Designing a nanobody against a DUF3717 protein

A tryptophan on one of the target's helices offers a broad aromatic surface, surrounded by hydrophobic side chains and a few polar ones. The target is a DUF3717 domain-containing protein from Comamonadaceae, possibly just one domain of it, and the binder is a nanobody. All structures and binding effects here are computed, and none is measured.

Target sequence: MSQLHFAQLNAALSRCMAEHPPEGQEHRLHADANLMGGLWARMVVERLDTVDLVDVDVRVQQAIELWSPAT

Starting nanobody: DVQLVESGGGLVQAGGSLRVSCAASGRTSSIFDMGWFRQAPGKEREFVAAINLIFGITYYADSVKGRFTISRDSAKNTVYLQMNSLKPEDTAVYYCAALRPLSGGNPYSASGYDYWGQGTQVTVSS

In silico complex, binder last:
């Protein structure tokens, strides 16, 4: 089974937020940053280094792929 | 561009409580995480607790879970660490640290944090 490592998620989220910083007084995030942020928060609180990709929402997976390095 | 100032350190008896504060100034809108590290003499700086300001989560080192509580006052860009049931082993210089999203740093690692305060001494006597 393929696994997602925290470092991969963290890098993708960081790239998305660098391109689309939080905006306004309410810190509105890009939709992809919001999607990835939910998993990021869970993994940080639970101290998870990896999760199984089959357990990750497909929309979150698509956001991670979009914001990950090309190669 | 971001300055962090700690306060509230001091001497306290074992079993006692102490609250330390960290005030952030400058370009504070760019802060992703704020947290606390500590360093005892002859030891490496270790993670204590942090709060993510965007997603609103708090997280702790296992050694302090249940005893320490991190909180924030967003109106004042201030983060607090309430330390209860203090032990002599908690004696250290407590450093405030801040992480920006652009750094991509690991929130549990000191190397992941971009900004640091000068530290405040906490001494727990037996």

Numbering runs sequentially along each chain and follows no antibody scheme. Substitutions are always in the nanobody, whose binding loops are CDR1, CDR2 and CDR3. Each design is built on and compared with the current lead, initially the starting sequence.

1. What does p.Asp33Ser + p.Leu102Gly do, when Asp33 in CDR1 only grazes the target's Trp40 and Leu102 in CDR3 rests against its Ala18? The design is predicted to bind more tightly and becomes the current lead. Ser33 still grazes Trp40, and Gly102 lies lightly against the target's Ser14, Met17 and Ala18. The backbone hydrogen bond to Ser14 passes from the nanobody's Pro101 to its Gly104, while Pro101 reaches target Pro22 and Pro107 reaches Trp40. Glycine may let CDR3 settle better, or removing a charge beside Trp40 may help; the pair cannot separate these effects.

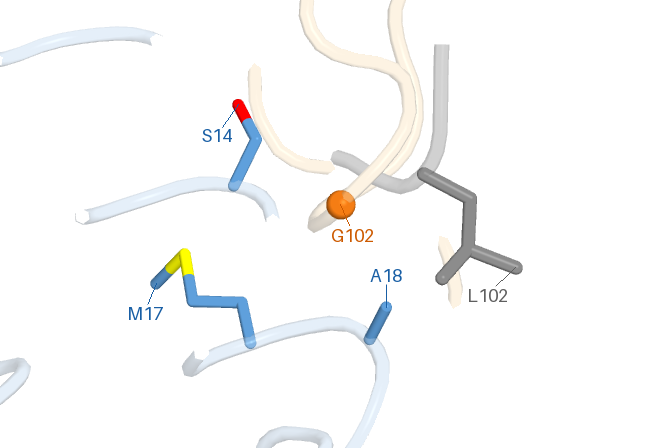
The p.Leu102Gly substitution beside target Ser14, Met17 and Ala18, with the old side chain gray, the new one orange and target residues blue. Dashes in these pictures mark polar contacts in a single prediction; a bond that most other predictions lack is treated as absent in the text.

2. Pro107 in CDR3 now sits against the target's Phe6, Trp40 and Val44, so how does p.Pro107Ala fare? It is far less likely to bind, by the model, and the lead stands. Ala107 keeps only Val44, and other contacts slip, including that of the nanobody's Phe55 with Trp40. A new salt bridge from nanobody Asp62 to target Arg47 does not compensate. The proline ring probably both fills this hydrophobic patch and stiffens the loop.

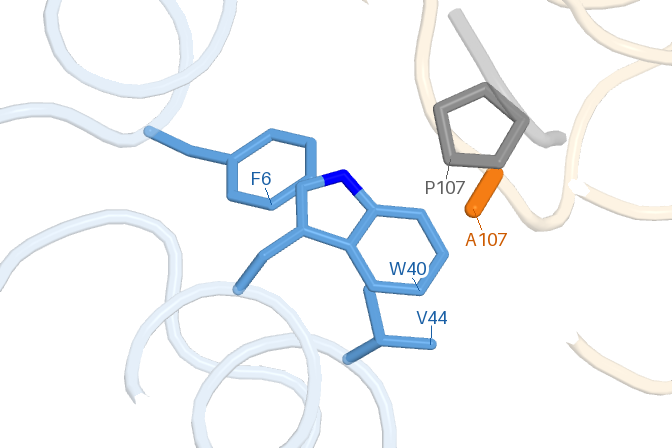
The p.Pro107Ala substitution with target Phe6, Trp40 and Val44.

3. What follows from p.Phe32Leu + p.Ser33Thr in CDR1, where Phe32 lies against the target's Met17 and Trp40 and Ser33 brushes Trp40? Predicted binding is much weaker, and the pair is dropped. The model cannot place the nanobody reliably, so there are no new contacts to read. Leucine may be a poor replacement for a flat ring against methionine and tryptophan, though threonine's extra methyl could also be responsible.

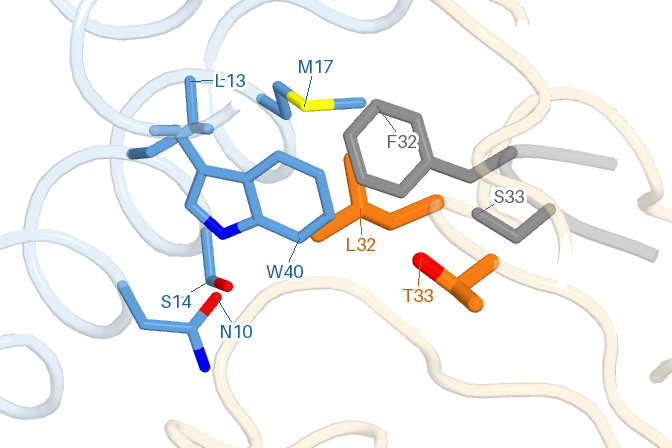
The p.Phe32Leu + p.Ser33Thr substitutions with target Asn10, Leu13, Ser14, Met17 and Trp40.

4. Ile57 in CDR2 covers Ala41, Val44 and Val45 on a target helix; what happens with its isomer, in p.Ile57Leu? The design is predicted to bind far more weakly and is set aside. Leu57 keeps those partners and adds Trp40, but the nanobody's Phe55 loses Trp40, its Pro101 loses target Pro22, and its Gly104 loses a hydrogen bond to target Asn10. Leucine branches farther from the backbone, and that shape may push its neighbours out of place.

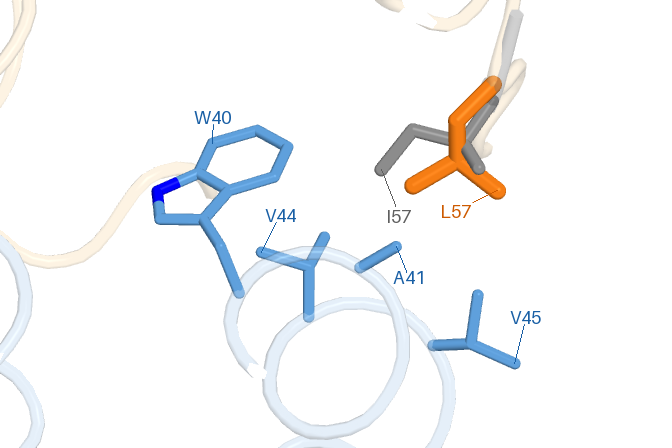
The p.Ile57Leu substitution with target Trp40, Ala41, Val44 and Val45.

5. How does CDR3 take p.Pro101Tyr + p.Asn106Tyr, given that Pro101 contacts the target's Met17 and Pro22 while Asn106 just reaches its Asn10? By the model, this design is more likely to bind, and it takes over as the current lead. Tyr101 retains Met17 and Pro22 and adds the target's Pro21, while Tyr106 settles against its Phe6. Aromatic rings pair well with prolines and with other aromatics, so either tyrosine, or both, could account for the gain.

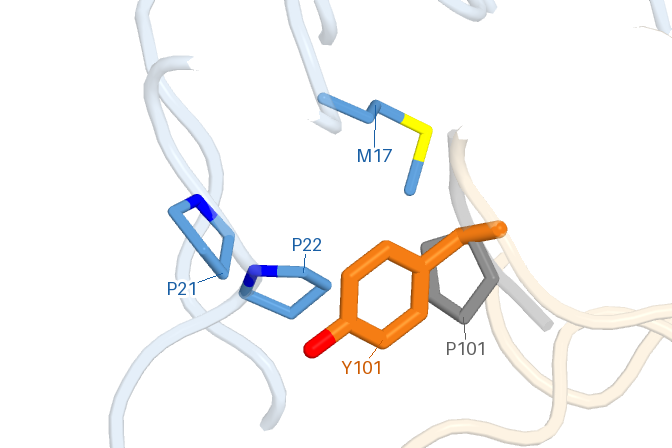
The p.Pro101Tyr substitution with target Met17, Pro21 and Pro22.

6. What does p.Ile57Val change, shortening the CDR2 side chain that meets the target's Ala41, Val44 and Val45? Predicted binding is about the same, and the lead keeps its isoleucine. Val57 holds Ala41 and Val45 but lets go of Val44. Valine, like isoleucine and unlike leucine, branches at the beta carbon, which suggests that shape matters more here than reach.

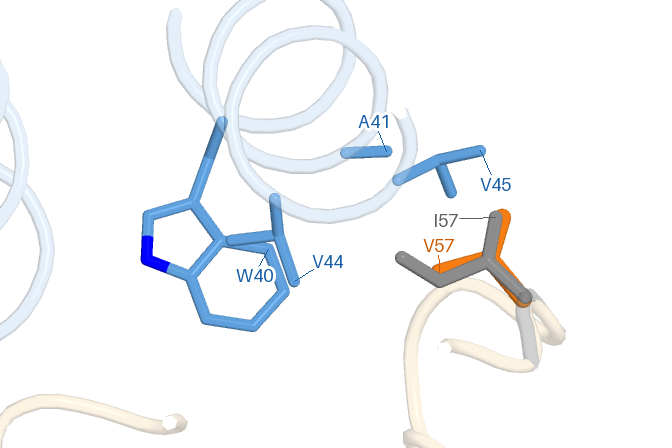
The p.Ile57Val substitution with target Trp40, Ala41, Val44 and Val45.

7. Leu53 in CDR2 has no consistent contact with the target, so what comes of p.Leu53Val? Tighter binding is predicted, and this becomes the current lead. Val53 makes only a glancing contact with the target's His27, too little to explain the result. Perhaps it influences the shape of the loop that carries the nanobody's Ile54 and Phe55.

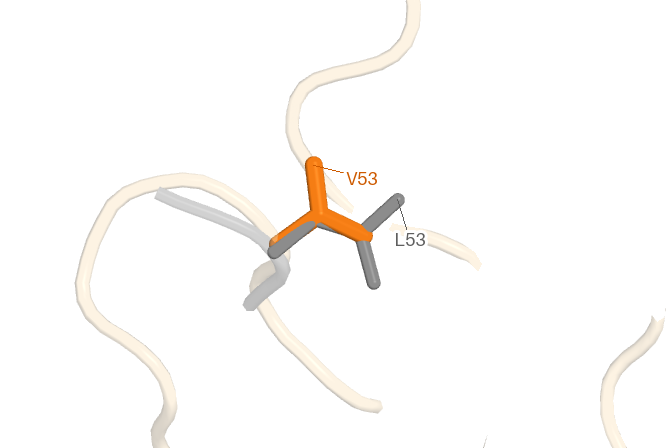
The p.Leu53Val substitution, with no target residue close enough to be drawn.

8. What is the effect of p.Phe55Ser + p.Ser103Gly, where Phe55 in CDR2 nestles among the target's Leu13, Leu29, Gly37 and Trp40, and the backbone of Ser103 in CDR3 hydrogen-bonds to its Ser14? The model finds this design much less likely to bind, so the lead is unchanged. No dependable arrangement of the complex emerges. Serine would leave a hydrophobic hollow largely empty, which seems the likelier cause, although glycine might also loosen CDR3.

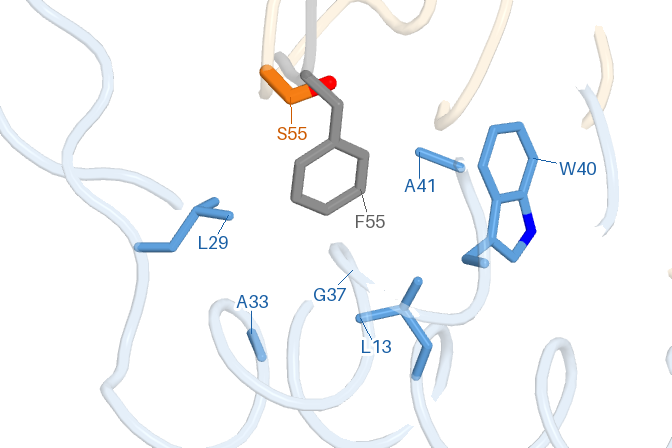
The p.Phe55Ser substitution with target Leu13, Leu29, Ala33, Gly37, Trp40 and Ala41.

9. In CDR2, Asn52 leans on the target's Trp40 and Tyr59 on its Val44; how does p.Asn52Phe + p.Tyr59Phe compare? It is predicted to bind much more weakly and is not kept. The nanobody's position becomes uncertain, leaving only chemistry to reason from. Position 59 loses just a hydroxyl, whereas position 52 gains a whole ring, so crowding beside Trp40 is a plausible but unproven cause.

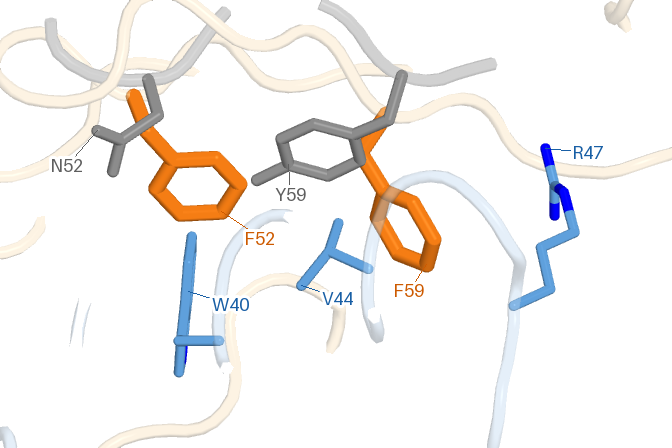
The p.Asn52Phe + p.Tyr59Phe substitutions with target Trp40, Val44 and Arg47.

10. What about p.Ile57Gln + p.Gly104Met, which alters the CDR2 contact with the target's Ala41, Val44 and Val45 and a CDR3 residue whose backbone bonds to its Asn10 and Ser14? The predicted chance of binding falls sharply, and the lead stays. Gln57 keeps Ala41 and Val45, while Met104 keeps the hydrogen bonds and adds side-chain contact with target Asn10, Leu13 and Ser14. However, the nanobody's Asn52 loses Trp40, Phe55 loses Leu13 and Tyr101 loses Pro21. Methionine may wedge the surfaces apart, and polar glutamine may suit its greasy patch poorly.

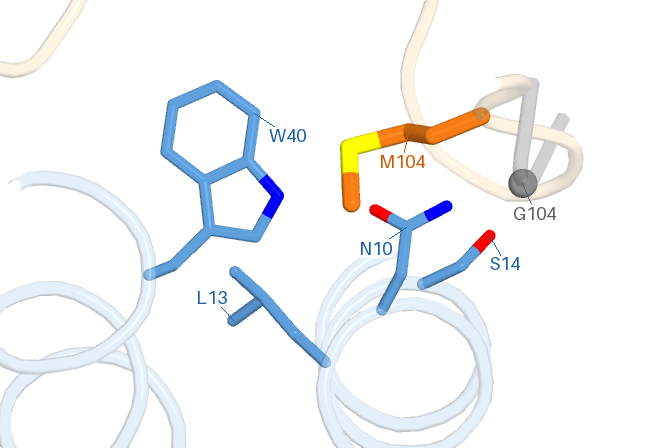
The p.Gly104Met substitution with target Asn10, Leu13, Ser14 and Trp40.

11. How does CDR2 respond to p.Asn52Ile + p.Ile57Trp, with Asn52 beside the target's Trp40 and Ile57 over its Ala41, Val44 and Val45? Binding is expected to be far weaker, and neither substitution is carried forward. The model settles on no trustworthy complex. Tryptophan is probably too large for a spot where even leucine fares badly, but replacing Asn52 may contribute.

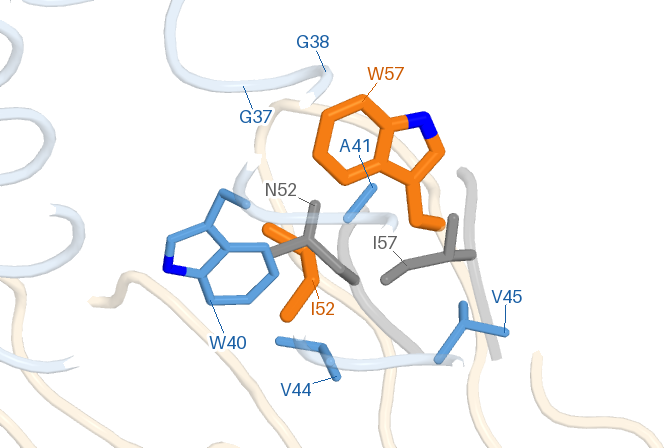
The p.Asn52Ile + p.Ile57Trp substitutions with target Gly37, Gly38, Trp40, Ala41, Val44 and Val45.

12. Tyr59 in CDR2 rests on the target's Val44, and Gly104 in CDR3 bonds through its backbone to the target's Asn10 and Ser14, so what does p.Tyr59Asp + p.Gly104Ala bring? The design is far less likely to bind, by the model, and is discarded. Asp59 trades Val44 for a salt bridge with target Arg47, and Ala104 bonds only to Asn10. The nanobody also loses Tyr101's contact with Pro21, Pro107's with Phe6, and Tyr108's hydrogen bond to the Val44 backbone. The charge pair apparently cannot offset a missing ring, an added methyl close to the helix, or both.

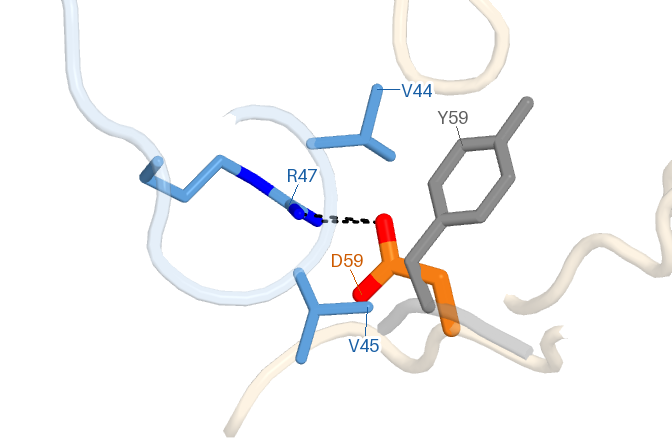
The p.Tyr59Asp substitution with target Val44, Val45 and Arg47.

13. What happens with p.Pro107Gly, which removes the CDR3 ring lying against the target's Phe6, Trp40 and Val44? The model predicts much weaker binding, and proline stays in the lead. Gly107 has no lasting target contact, and the nanobody's Gly104 loses its bond to target Ser14. As with alanine, lost packing and a more flexible loop are the likely reasons.

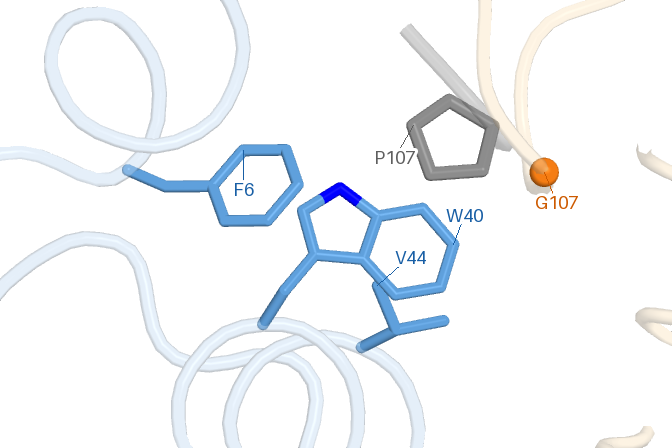
The p.Pro107Gly substitution with target Phe6, Trp40 and Val44.

14. Where does p.Tyr59Asn + p.Gly105Arg lead, given Tyr59's contact with the target's Val44 and the backbone bond from Gly105 in CDR3 to its Asn10? This design is predicted to bind far more weakly and is passed over. Asn59 merely skims target Val44 and Arg47, Arg105 keeps the bond to Asn10, and the nanobody's Tyr60 gains a backbone bond to Arg47. These modest shifts do not fully explain so large a drop. Thinner cover over Val44 or strain from replacing glycine may be involved.

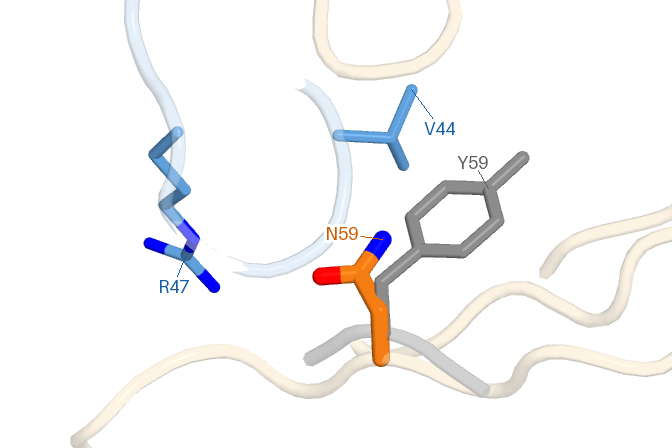
The p.Tyr59Asn substitution with target Val44 and Arg47.

15. Phe55 in CDR2 is surrounded by the target's Leu13, Leu29, Gly37 and Trp40, and Gly102 in CDR3 now makes a backbone bond to its Ser14; how does p.Phe55Gln + p.Gly102Lys fare? Binding becomes much less likely in the model, and the lead holds. The complex is too uncertain to show contacts. A polar residue at 55 again accompanies a large loss, consistent with a hydrophobic requirement, though lysine could also disturb CDR3.

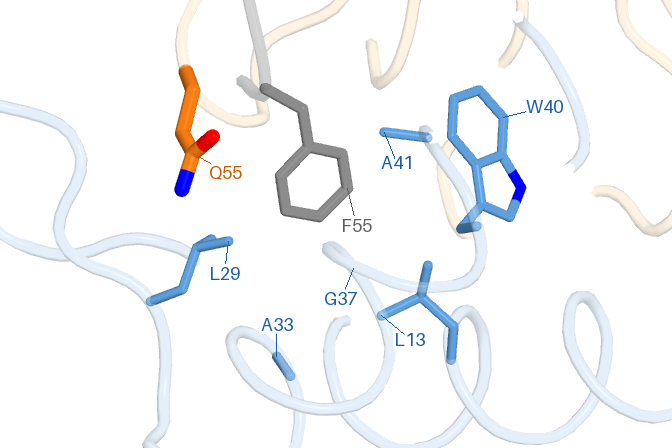
The p.Phe55Gln substitution with target Leu13, Leu29, Ala33, Gly37, Trp40 and Ala41.

16. What does p.Thr58Glu do at a CDR2 position that only brushes the target's Val45? Predicted binding is essentially unchanged, so the lead keeps threonine. Glu58 brushes Val45 in the same way. The side chain probably faces mostly solvent, where a charge is easily accommodated.

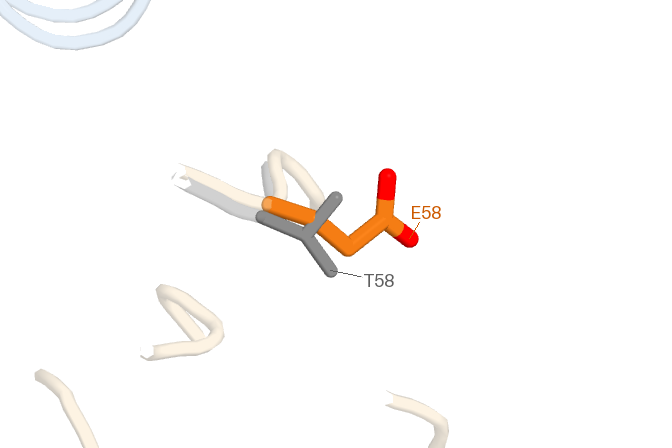
The p.Thr58Glu substitution, with no target residue close enough to be drawn.

The best overall is design 7, carrying p.Asp33Ser + p.Leu53Val + p.Pro101Tyr + p.Leu102Gly + p.Asn106Tyr. It is predicted to bind far more tightly than the starting nanobody, and the model is confident of its interface.

Final nanobody: DVQLVESGGGLVQAGGSLRVSCAASGRTSSIFSMGWFRQAPGKEREFVAAINVIFGITYYADSVKGRFTISRDSAKNTVYLQMNSLKPEDTAVYYCAALRYGSGGYPYSASGYDYWGQGTQVTVSS

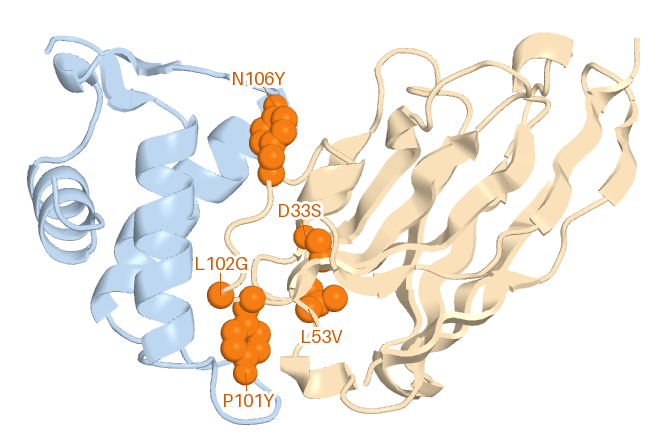
The whole final complex, with the target pale blue, the nanobody pale orange and the side chains that differ from the start as orange spheres.

The predictions favor a binder that surrounds the target's Trp40 with closely fitted side chains: phenylalanine at nanobody positions 32 and 55, a compact asparagine at 52 and proline at 107. They favor beta-branched isoleucine or valine at 57 over the target's Ala41 and Val45, and valine over leucine at 53. In the best design, nanobody Ile54 covers target Met17, Pro22, His27 and Leu29. Tyrosines line the edges, with Tyr101 on the target's Met17, Pro21 and Pro22, Tyr106 on its Phe6, and Tyr59 and Tyr108 on its Val44. A slim, glycine-rich stretch from 102 to 105 offers backbone hydrogen bonds to the target's Asn10 and Ser14.

The clearest things to avoid, by the model, are leucine at 57 and alanine or glycine at 107. Evidence from paired substitutions also argues, less firmly, against polar residues at 55, bulk at 52 or 57, side chains in place of the CDR3 glycines, and giving up Tyr59 for a salt bridge to the target's Arg47.